The target, a bacterial DUF1883 domain-containing protein: MQHIHAREWLDAGNRVRVDCDHQCNVLVMDDHNYSLYRRGQSFRHFGGFFKRLPAVVSVPNGGNWNTVIDLGGGRANIRYAINYLN

The starting nanobody: EVQLVESGGGLVQPGGSLRLSCAASGRISDFNRLAWYRQAPGKGRELVAGIMSDGGTYYADSVKGRFTISRDNAKNTLYLQMNSLRPEDTAVYYCVAVRGSEPDDPNAIREFRFYWGQGTLVTVSS

Structure prediction before any mutation:
């Protein structure tokens, strides 16, 4: 599966901000669920499909968090930015 | 909760054409995306083509210009028209439906669901 992926250690309540010039899924998940995503298996996440950007997604606890920008499996050349906010 | 059944696979000579169909047990308009994936012998599954709920389509580079994805919401059917087939197109083709969630609250936990068909074999050989 082709997607944009960033992994970052975040504290509880930190936020992930995604800017993107395309409607997309912005999915934030732990390592376990990221492995399910990569296998094409159902998984749990924060965020979802955003018709309007930027997307802002908070994490509930400290840990390594995976942010995925998913365009439905396509290979669009998109402009994006992922930033982490306290 | 959703079943997908592919049909239309078979043996075809290089340069030939096939049309794959995928019948869904639920309304295909309810899914964020519908797609065809394929898996050649000894290889992983790869995306072939997809169609989003707004009608936008996308294709793997290897099939652009030869394959066309379409859907018929009234018949609850997804299609893949495959033209100018090559031996490297030989694979099991899978229909896939994806139901994600729009975030009413992006900070609530959600489930992203993949639904896979059982596959239909396409063999391109002399």
């Amino acid at each position: 599966m082709q997607h944009i992926h960033a992994r970052e250690w975040l504290d509880a309540g930190n936020r992930v901000r995604v800017d993107c010039d395309h409607q997309c899924n912005v999915l934030v998940m732990d390592d376990h669920n990221y492995s399910l995503y990569r296998r094409g298996q159902s998984f749990r996440h924060f965020g979802g499909f955003f018709k309007r950007l930027p997307a802002v997604v908070s994490v509930p606890n400290g840990g390594n968090w995976n942010t995925v920008i998913d365009l439905g499996g396509g290979r669009a050349n998109i402009r994006y930015a992922i930033n982490y906010l306290n | 909760e959703v079943q997908l059944v592919e049909s239309g696979g078979g043996l075809v000579q290089p340069g030939g054409s096939l049309r794959l169909s995928c019948a869904a047990s639920g309304r295909i308009s309810d899914f964020n995306r519908l797609a065809w994936y394929r898996q050649a012998p000894g290889k992983g599954r790869e995306l072939v083509a997809g169609i989003m709920s707004d009608g936008g389509t996308y294709y793997a580079d290897s099939v652009k210009g030869r394959f066309t994805i379409s859907r018929d919401n009234a018949k609850n059917t997804l299609y893949l028209q495959m033209n100018s087939l090559r031996p490297e197109d030989t694979a099991v083709y899978y229909c896939v439906a994806v139901r994600g969630s729009e975030p009413d609250d992006p900070n609530a936990i959600r489930e992203f669901r993949f639904y896979w068909g059982q596959g239909t074999l396409v063999t391109v050989s002399s």

The site centred on the target's strand and loop residues from Gly40 to Lys51. The nanobody's CDR3 lay along this stretch, making backbone hydrogen bonds to Phe43, His45, Gly47 and Phe49 of the target. At a second patch, binder Arg33 in CDR1 formed a salt bridge with target Asp70, and binder Tyr58 in CDR2 rested on the target's Gly72 to Gly74 loop. Numbering is sequential along each chain and follows no antibody scheme. All structures and binding outcomes here were computed, and none was measured in an assay.

Trial 1, Pro106Ser + Ile109Leu in CDR3, was predicted to be advantageous. Serine gave up the proline's backbone bond to target Gly47 and its contact with Phe50, while leucine kept target Arg44 and Phe46 and added His45. Elsewhere, binder Met52 reached target Gly72, binder Glu111 met target Arg44, and binder Leu47 left target Gly73. The loop may have settled more comfortably, though neither substitution could be credited alone. This variant became the template.

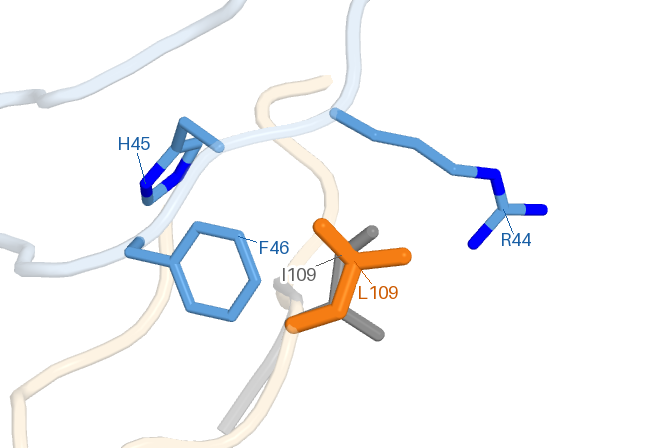
Ile109Leu, with the old side chain in gray, the new one in orange, and target Arg44, His45 and Phe46 in blue. Here and below, any dashes link polar atoms that lie close in one sampled model; the description keeps to bonds found in a majority of the models.

In trial 2, Arg33Tyr + Arg110Asn was predicted to be severely damaging. Arg33 had paired with target Asp70, and Arg110 had lain against target His45, bonded backbone to backbone. The variant could not be placed reliably, so its contacts were unknown, but tyrosine had no charge with which to replace the salt bridge.

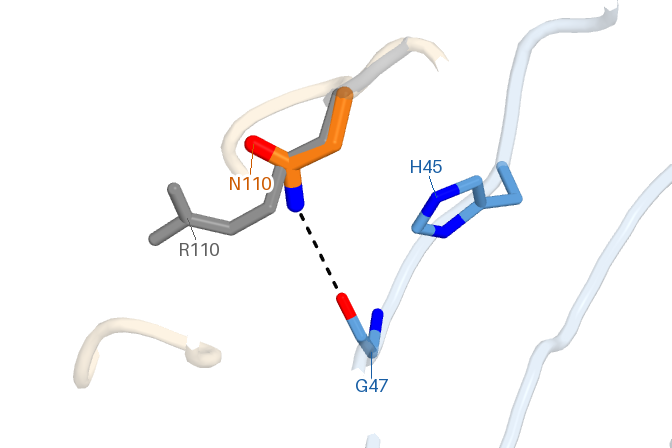
Arg110Asn beside target His45 and Gly47.

Trial 3 combined Arg33Leu + Glu111Leu, and the prediction was again strongly damaging. No dependable complex emerged. Leucines replaced the charged side chains that had faced target Asp70 and Arg44, plausibly leaving those polar groups against hydrocarbon.

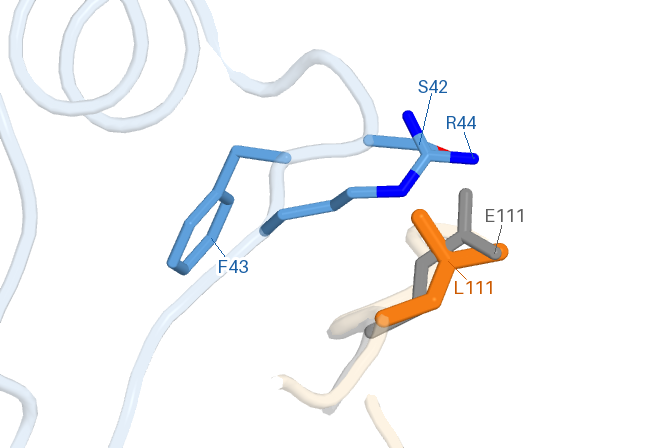
Glu111Leu with target Ser42, Phe43 and Arg44.

Pro103Ser + Phe112His, in trial 4, was predicted to be tolerated, with essentially no change, and the template was retained. Pro103 had touched target Phe49 and Phe50, whereas serine bonded to the Phe49 backbone and touched Gly47, Gly48 and Phe50. His112 kept the backbone bond and packing with target Phe43 but lost Leu27 and His45. A gain at one position may have offset a loss at the other.

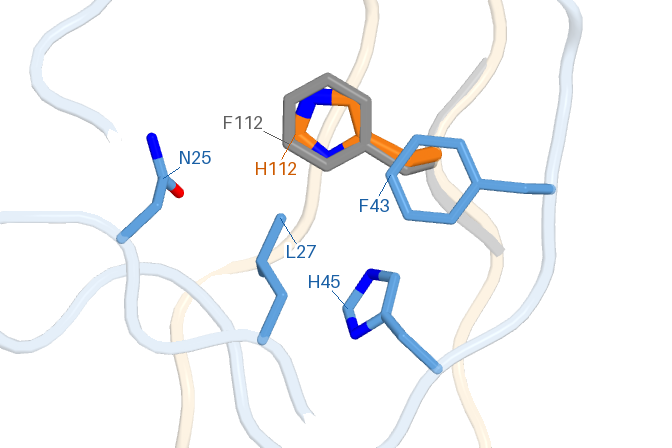
Phe112His among target Asn25, Leu27, Phe43 and His45.

Trial 5 introduced Pro103Met + Leu109Glu, a pair predicted to be advantageous. Methionine lay against target Gly47 and Phe50 and made a backbone bond to Phe49. Glutamate still packed against target Arg44 and Phe46 and, although it lost His45, added a salt bridge to Arg44. Its methylenes and carboxylate seemed well suited to this partly aromatic, partly basic patch, but its effect was not isolated. Binder Glu111 also came away from target Arg44, and binder Phe112 from target His45. Both substitutions entered the template.

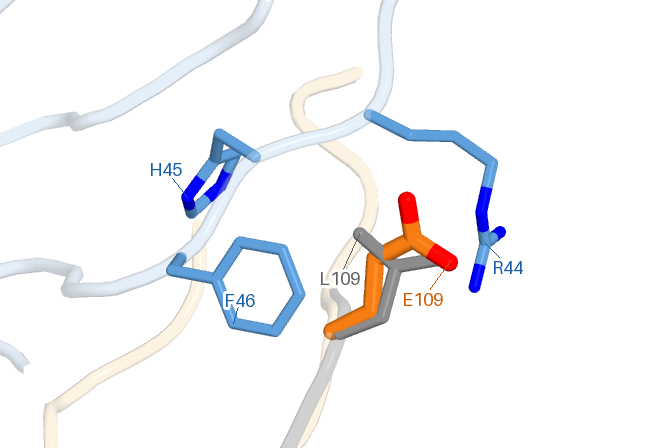
Leu109Glu with target Arg44, His45 and Phe46.

For trial 6, Met103Pro + Phe114Asn, the predicted effect was severely damaging. Phe114 had spread across target Met1, Gly40, Gln41 and Phe43, with a backbone hydrogen bond to Ser42. The variant had no trustworthy pose. Proline had already been accommodated at 103, so the likelier cause was a small polar amide replacing that broad ring.

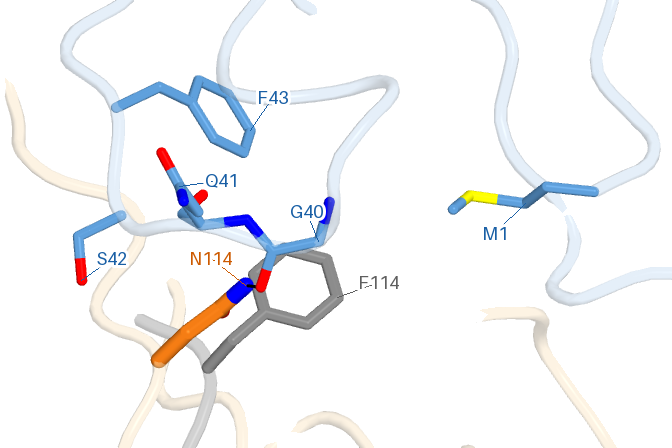
Phe114Asn with target Met1 and Gly40 to Phe43.

Trial 7, Asn107Phe + Arg110Tyr, was also predicted to be highly damaging. Asn107 had hydrogen-bonded to the backbone of target Ser58, and Arg110 to the backbones of target His45 and Gly47. The new contacts could not be established, but a phenyl ring at 107 would have added bulk while removing the side chain's hydrogen-bonding groups.

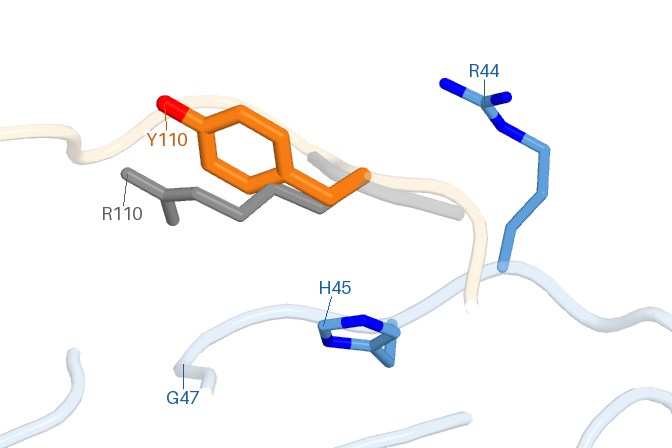
Arg110Tyr near target Arg44, His45 and Gly47.

Phe112Leu + Phe114Pro followed in trial 8 and was predicted to be strongly damaging. It removed two rings that had met target Phe43, one also reaching Leu27 and the other Met1, and left no convincing binding mode. Lost aromatic surface was one plausible cause, and proline's restriction of the backbone beside target Ser42 was another.

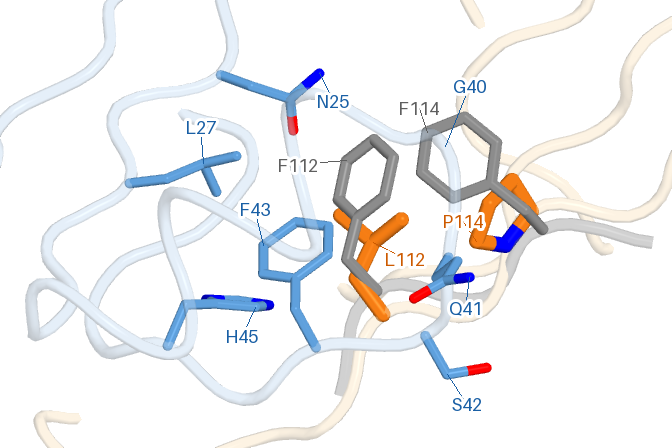
Phe112Leu + Phe114Pro with target Leu27, Gly40 to Phe43, and His45.

Trial 9 paired Met103Pro + Arg110Tyr and was predicted to be advantageous. Proline traded the backbone bond to target Phe49 for packing along Gly47 to Phe50, where the glycines probably let its ring approach closely. Tyr110 kept the backbone bond to target His45 but lost the arginine's other contacts. Meanwhile, binder Ser106 gained a backbone bond to target Ser58, and binder Asn107 made a new hydrogen bond to the same residue, so the benefit may have come from a reseated loop. This became the template. It also cast suspicion on Phe114Asn and Asn107Phe, the partners of these substitutions in trials 6 and 7.

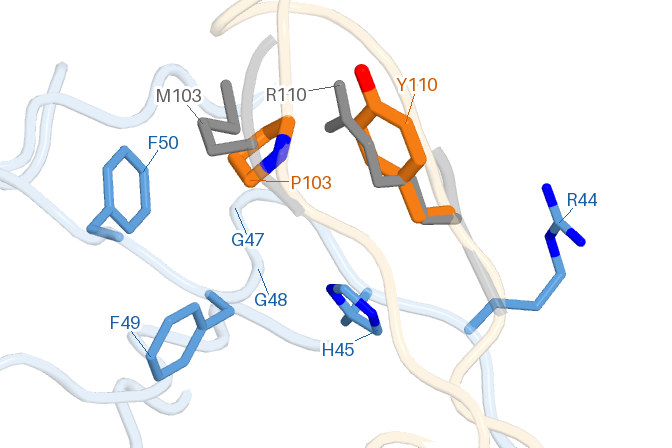
Met103Pro + Arg110Tyr along target Arg44, His45 and Gly47 to Phe50.

Trial 10 applied Arg33Leu + Glu111Leu to the new template, where it was once more predicted to be severely damaging. Leu33 still touched target Gly72, but the salt bridge to Asp70 was gone. Leu111 settled against target Ser42 and Phe43, which the glutamate had only grazed. The extra packing apparently could not make up for the missing charge pair.

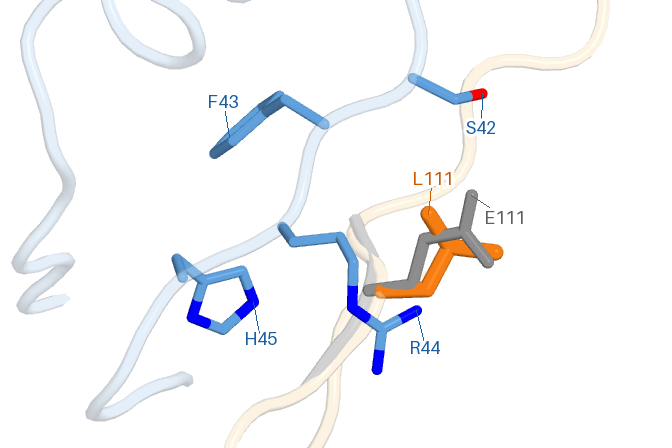
Glu111Leu beside target Ser42 to His45.

In trial 11, the prediction for Glu109Gly + Glu111Tyr was strongly damaging. The variant's position on the target was uncertain. Glycine had no side chain to bridge to target Arg44 or cover Phe46, and may have loosened the loop, while tyrosine added bulk where Glu111 had made only glancing contact.

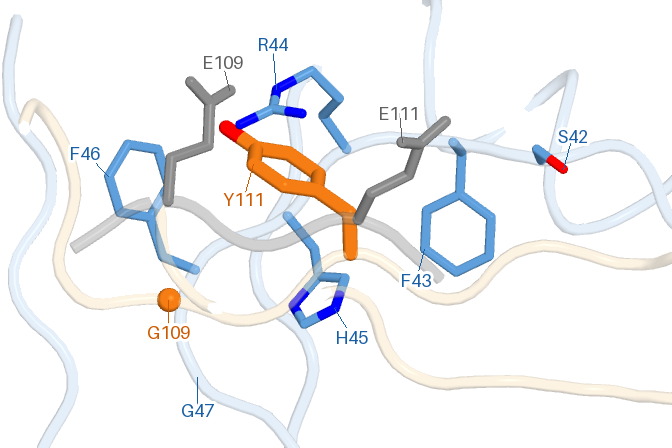
Glu109Gly + Glu111Tyr, laid onto the template's pose, with target Ser42 to Gly47.

Ser101Gly + Phe112Asn, trial 12, was predicted to be highly damaging too. The original residues had made backbone bonds to target Phe49 and Phe43, respectively, and no reliable pose was found without them. Such bonds need no particular side chain, which suggested that added flexibility at 101, or loss of the ring against target Leu27 and Phe43, was responsible.

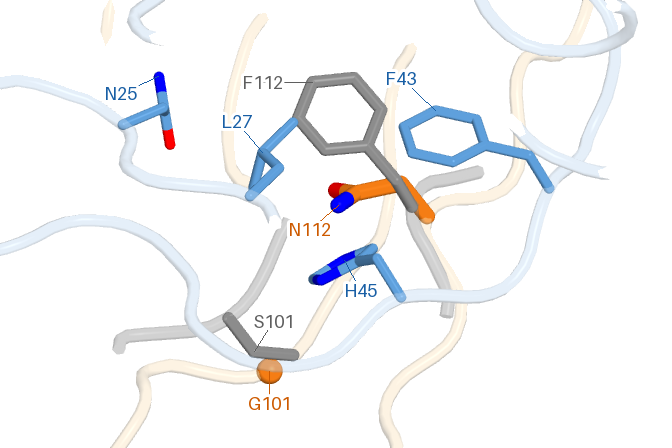
Ser101Gly + Phe112Asn with target Asn25, Leu27, Phe43 and His45.

Trial 13 made Ser106Trp + Phe114His, with a severely damaging predicted result. The complex was too uncertain to read contacts from. Tryptophan may have crowded the close backbone approach to target Ser58, and the more polar histidine may have been a poor substitute for phenylalanine against target Met1 and Phe43.

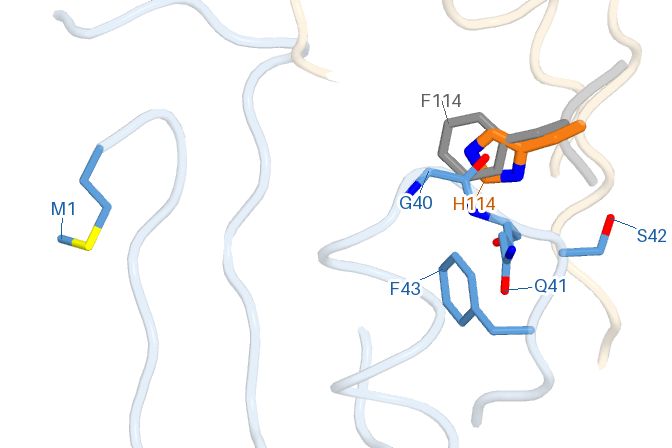
Phe114His near target Met1 and Gly40 to Phe43.

With Tyr58Asn + Phe112His, trial 14 was predicted to be strongly damaging. Tyr58 had covered target Gly73 and Gly74, but asparagine reached only Gly73. His112 held on to target Phe43 and lost Leu27. Further away, the bridge from binder Arg33 to target Asp70 broke, binder Ser106 lost its bond to target Ser58, and binder Asn107 shifted to that residue's backbone. Since Phe112His had been tolerated in trial 4, Tyr58Asn was the stronger suspect, although both template and partner differed.

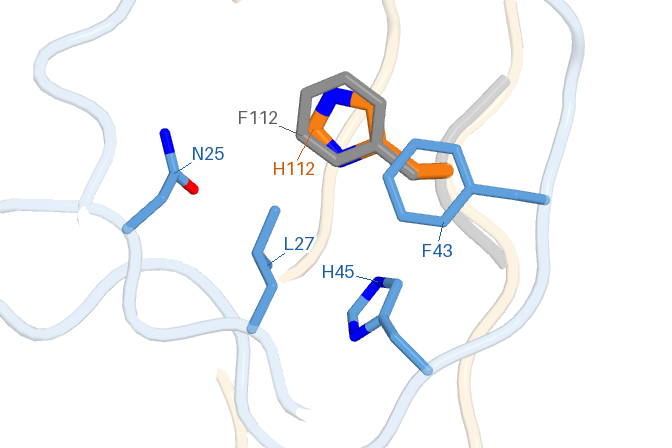
Phe112His with target Asn25, Leu27, Phe43 and His45.

Trial 15, Tyr58Asn + Phe114Asn, was likewise predicted to be very damaging. One ring had rested on the target's Gly73 and Gly74, the other on its Met1 and Phe43 patch. No credible pose remained, consistent with two small amides failing to cover those surfaces.

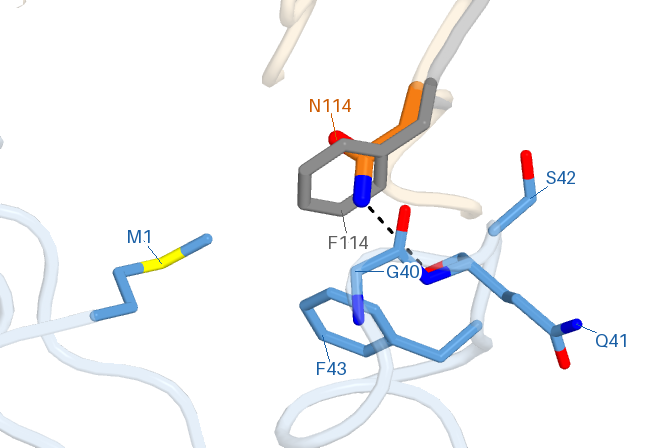
Phe114Asn beside target Met1 and Gly40 to Phe43.

In trial 16, Arg33Gln + Glu111Asp was predicted to be severely damaging. Glutamine preserved the contact with target Gly72 but not the bridge to Asp70. Asp111 formed a salt bridge with target Arg44, which Glu111 had merely brushed. A new charge pair at that site did not appear to compensate for the one lost.

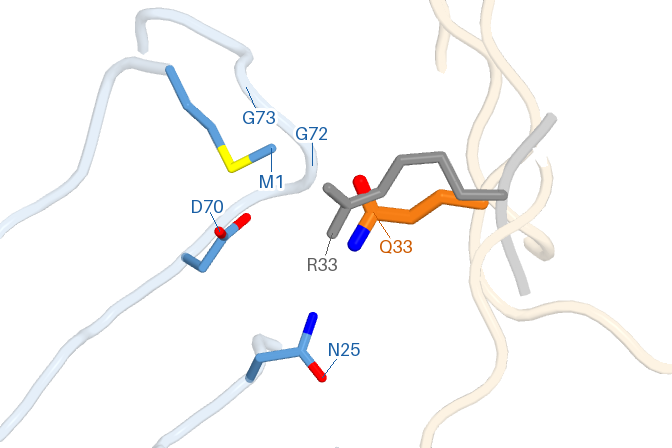
Arg33Gln with target Asp70, Gly72 and Gly73.

The best design overall was the template from trial 9, which differed from the start by Pro106Ser + Ile109Glu + Arg110Tyr, position 103 having returned to proline. It was predicted to bind far better than the starting nanobody, with moderate confidence in the modelled interface.

Its sequence: EVQLVESGGGLVQPGGSLRLSCAASGRISDFNRLAWYRQAPGKGRELVAGIMSDGGTYYADSVKGRFTISRDNAKNTLYLQMNSLRPEDTAVYYCVAVRGSEPDDSNAEYEFRFYWGQGTLVTVSS

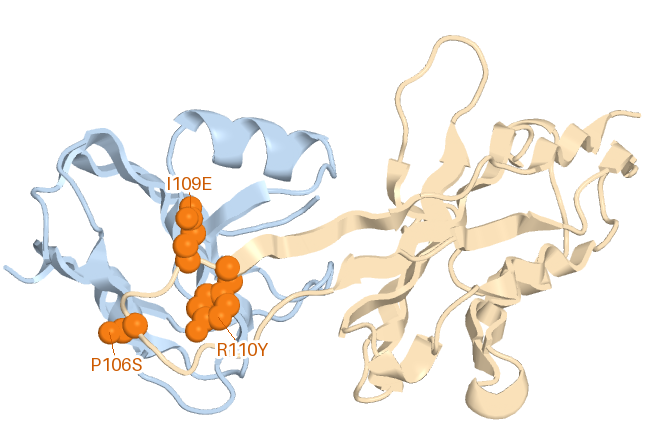
The whole final complex, with the target in pale blue, the binder in pale orange, and side chains that differ from the start as orange spheres.

Taken together, the predictions favored a CDR3 that paired its backbone with the target's, through binder positions 101, 106, 110 and 112 against target Phe49, Ser58, His45 and Phe43. Around this they favored complementary charges: arginine at 33 for target Asp70 and glutamate at 109 for target Arg44. Binder Glu102 also paired with target Lys51, though it was never varied. Aromatic rings supplied much of the packing, with binder Phe114 on target Met1 and Phe43, binder Tyr58 on the target's glycine loop, and binder Phe112 on target Leu27 and Phe43, where histidine was tolerated in only one of two settings. Small polar residues at 106 and 107 suited the approach to target Ser58, while 103 and 110 accepted quite different side chains depending on context.

Because substitutions always came in pairs, these individual preferences remained inferences. The predictions argued against removing the positive charge at 33, giving up the phenyl ring at 114, placing non-aromatic residues at 58 or 112, adding bulky rings at 106 or 107, and introducing glycine at 101 or 109.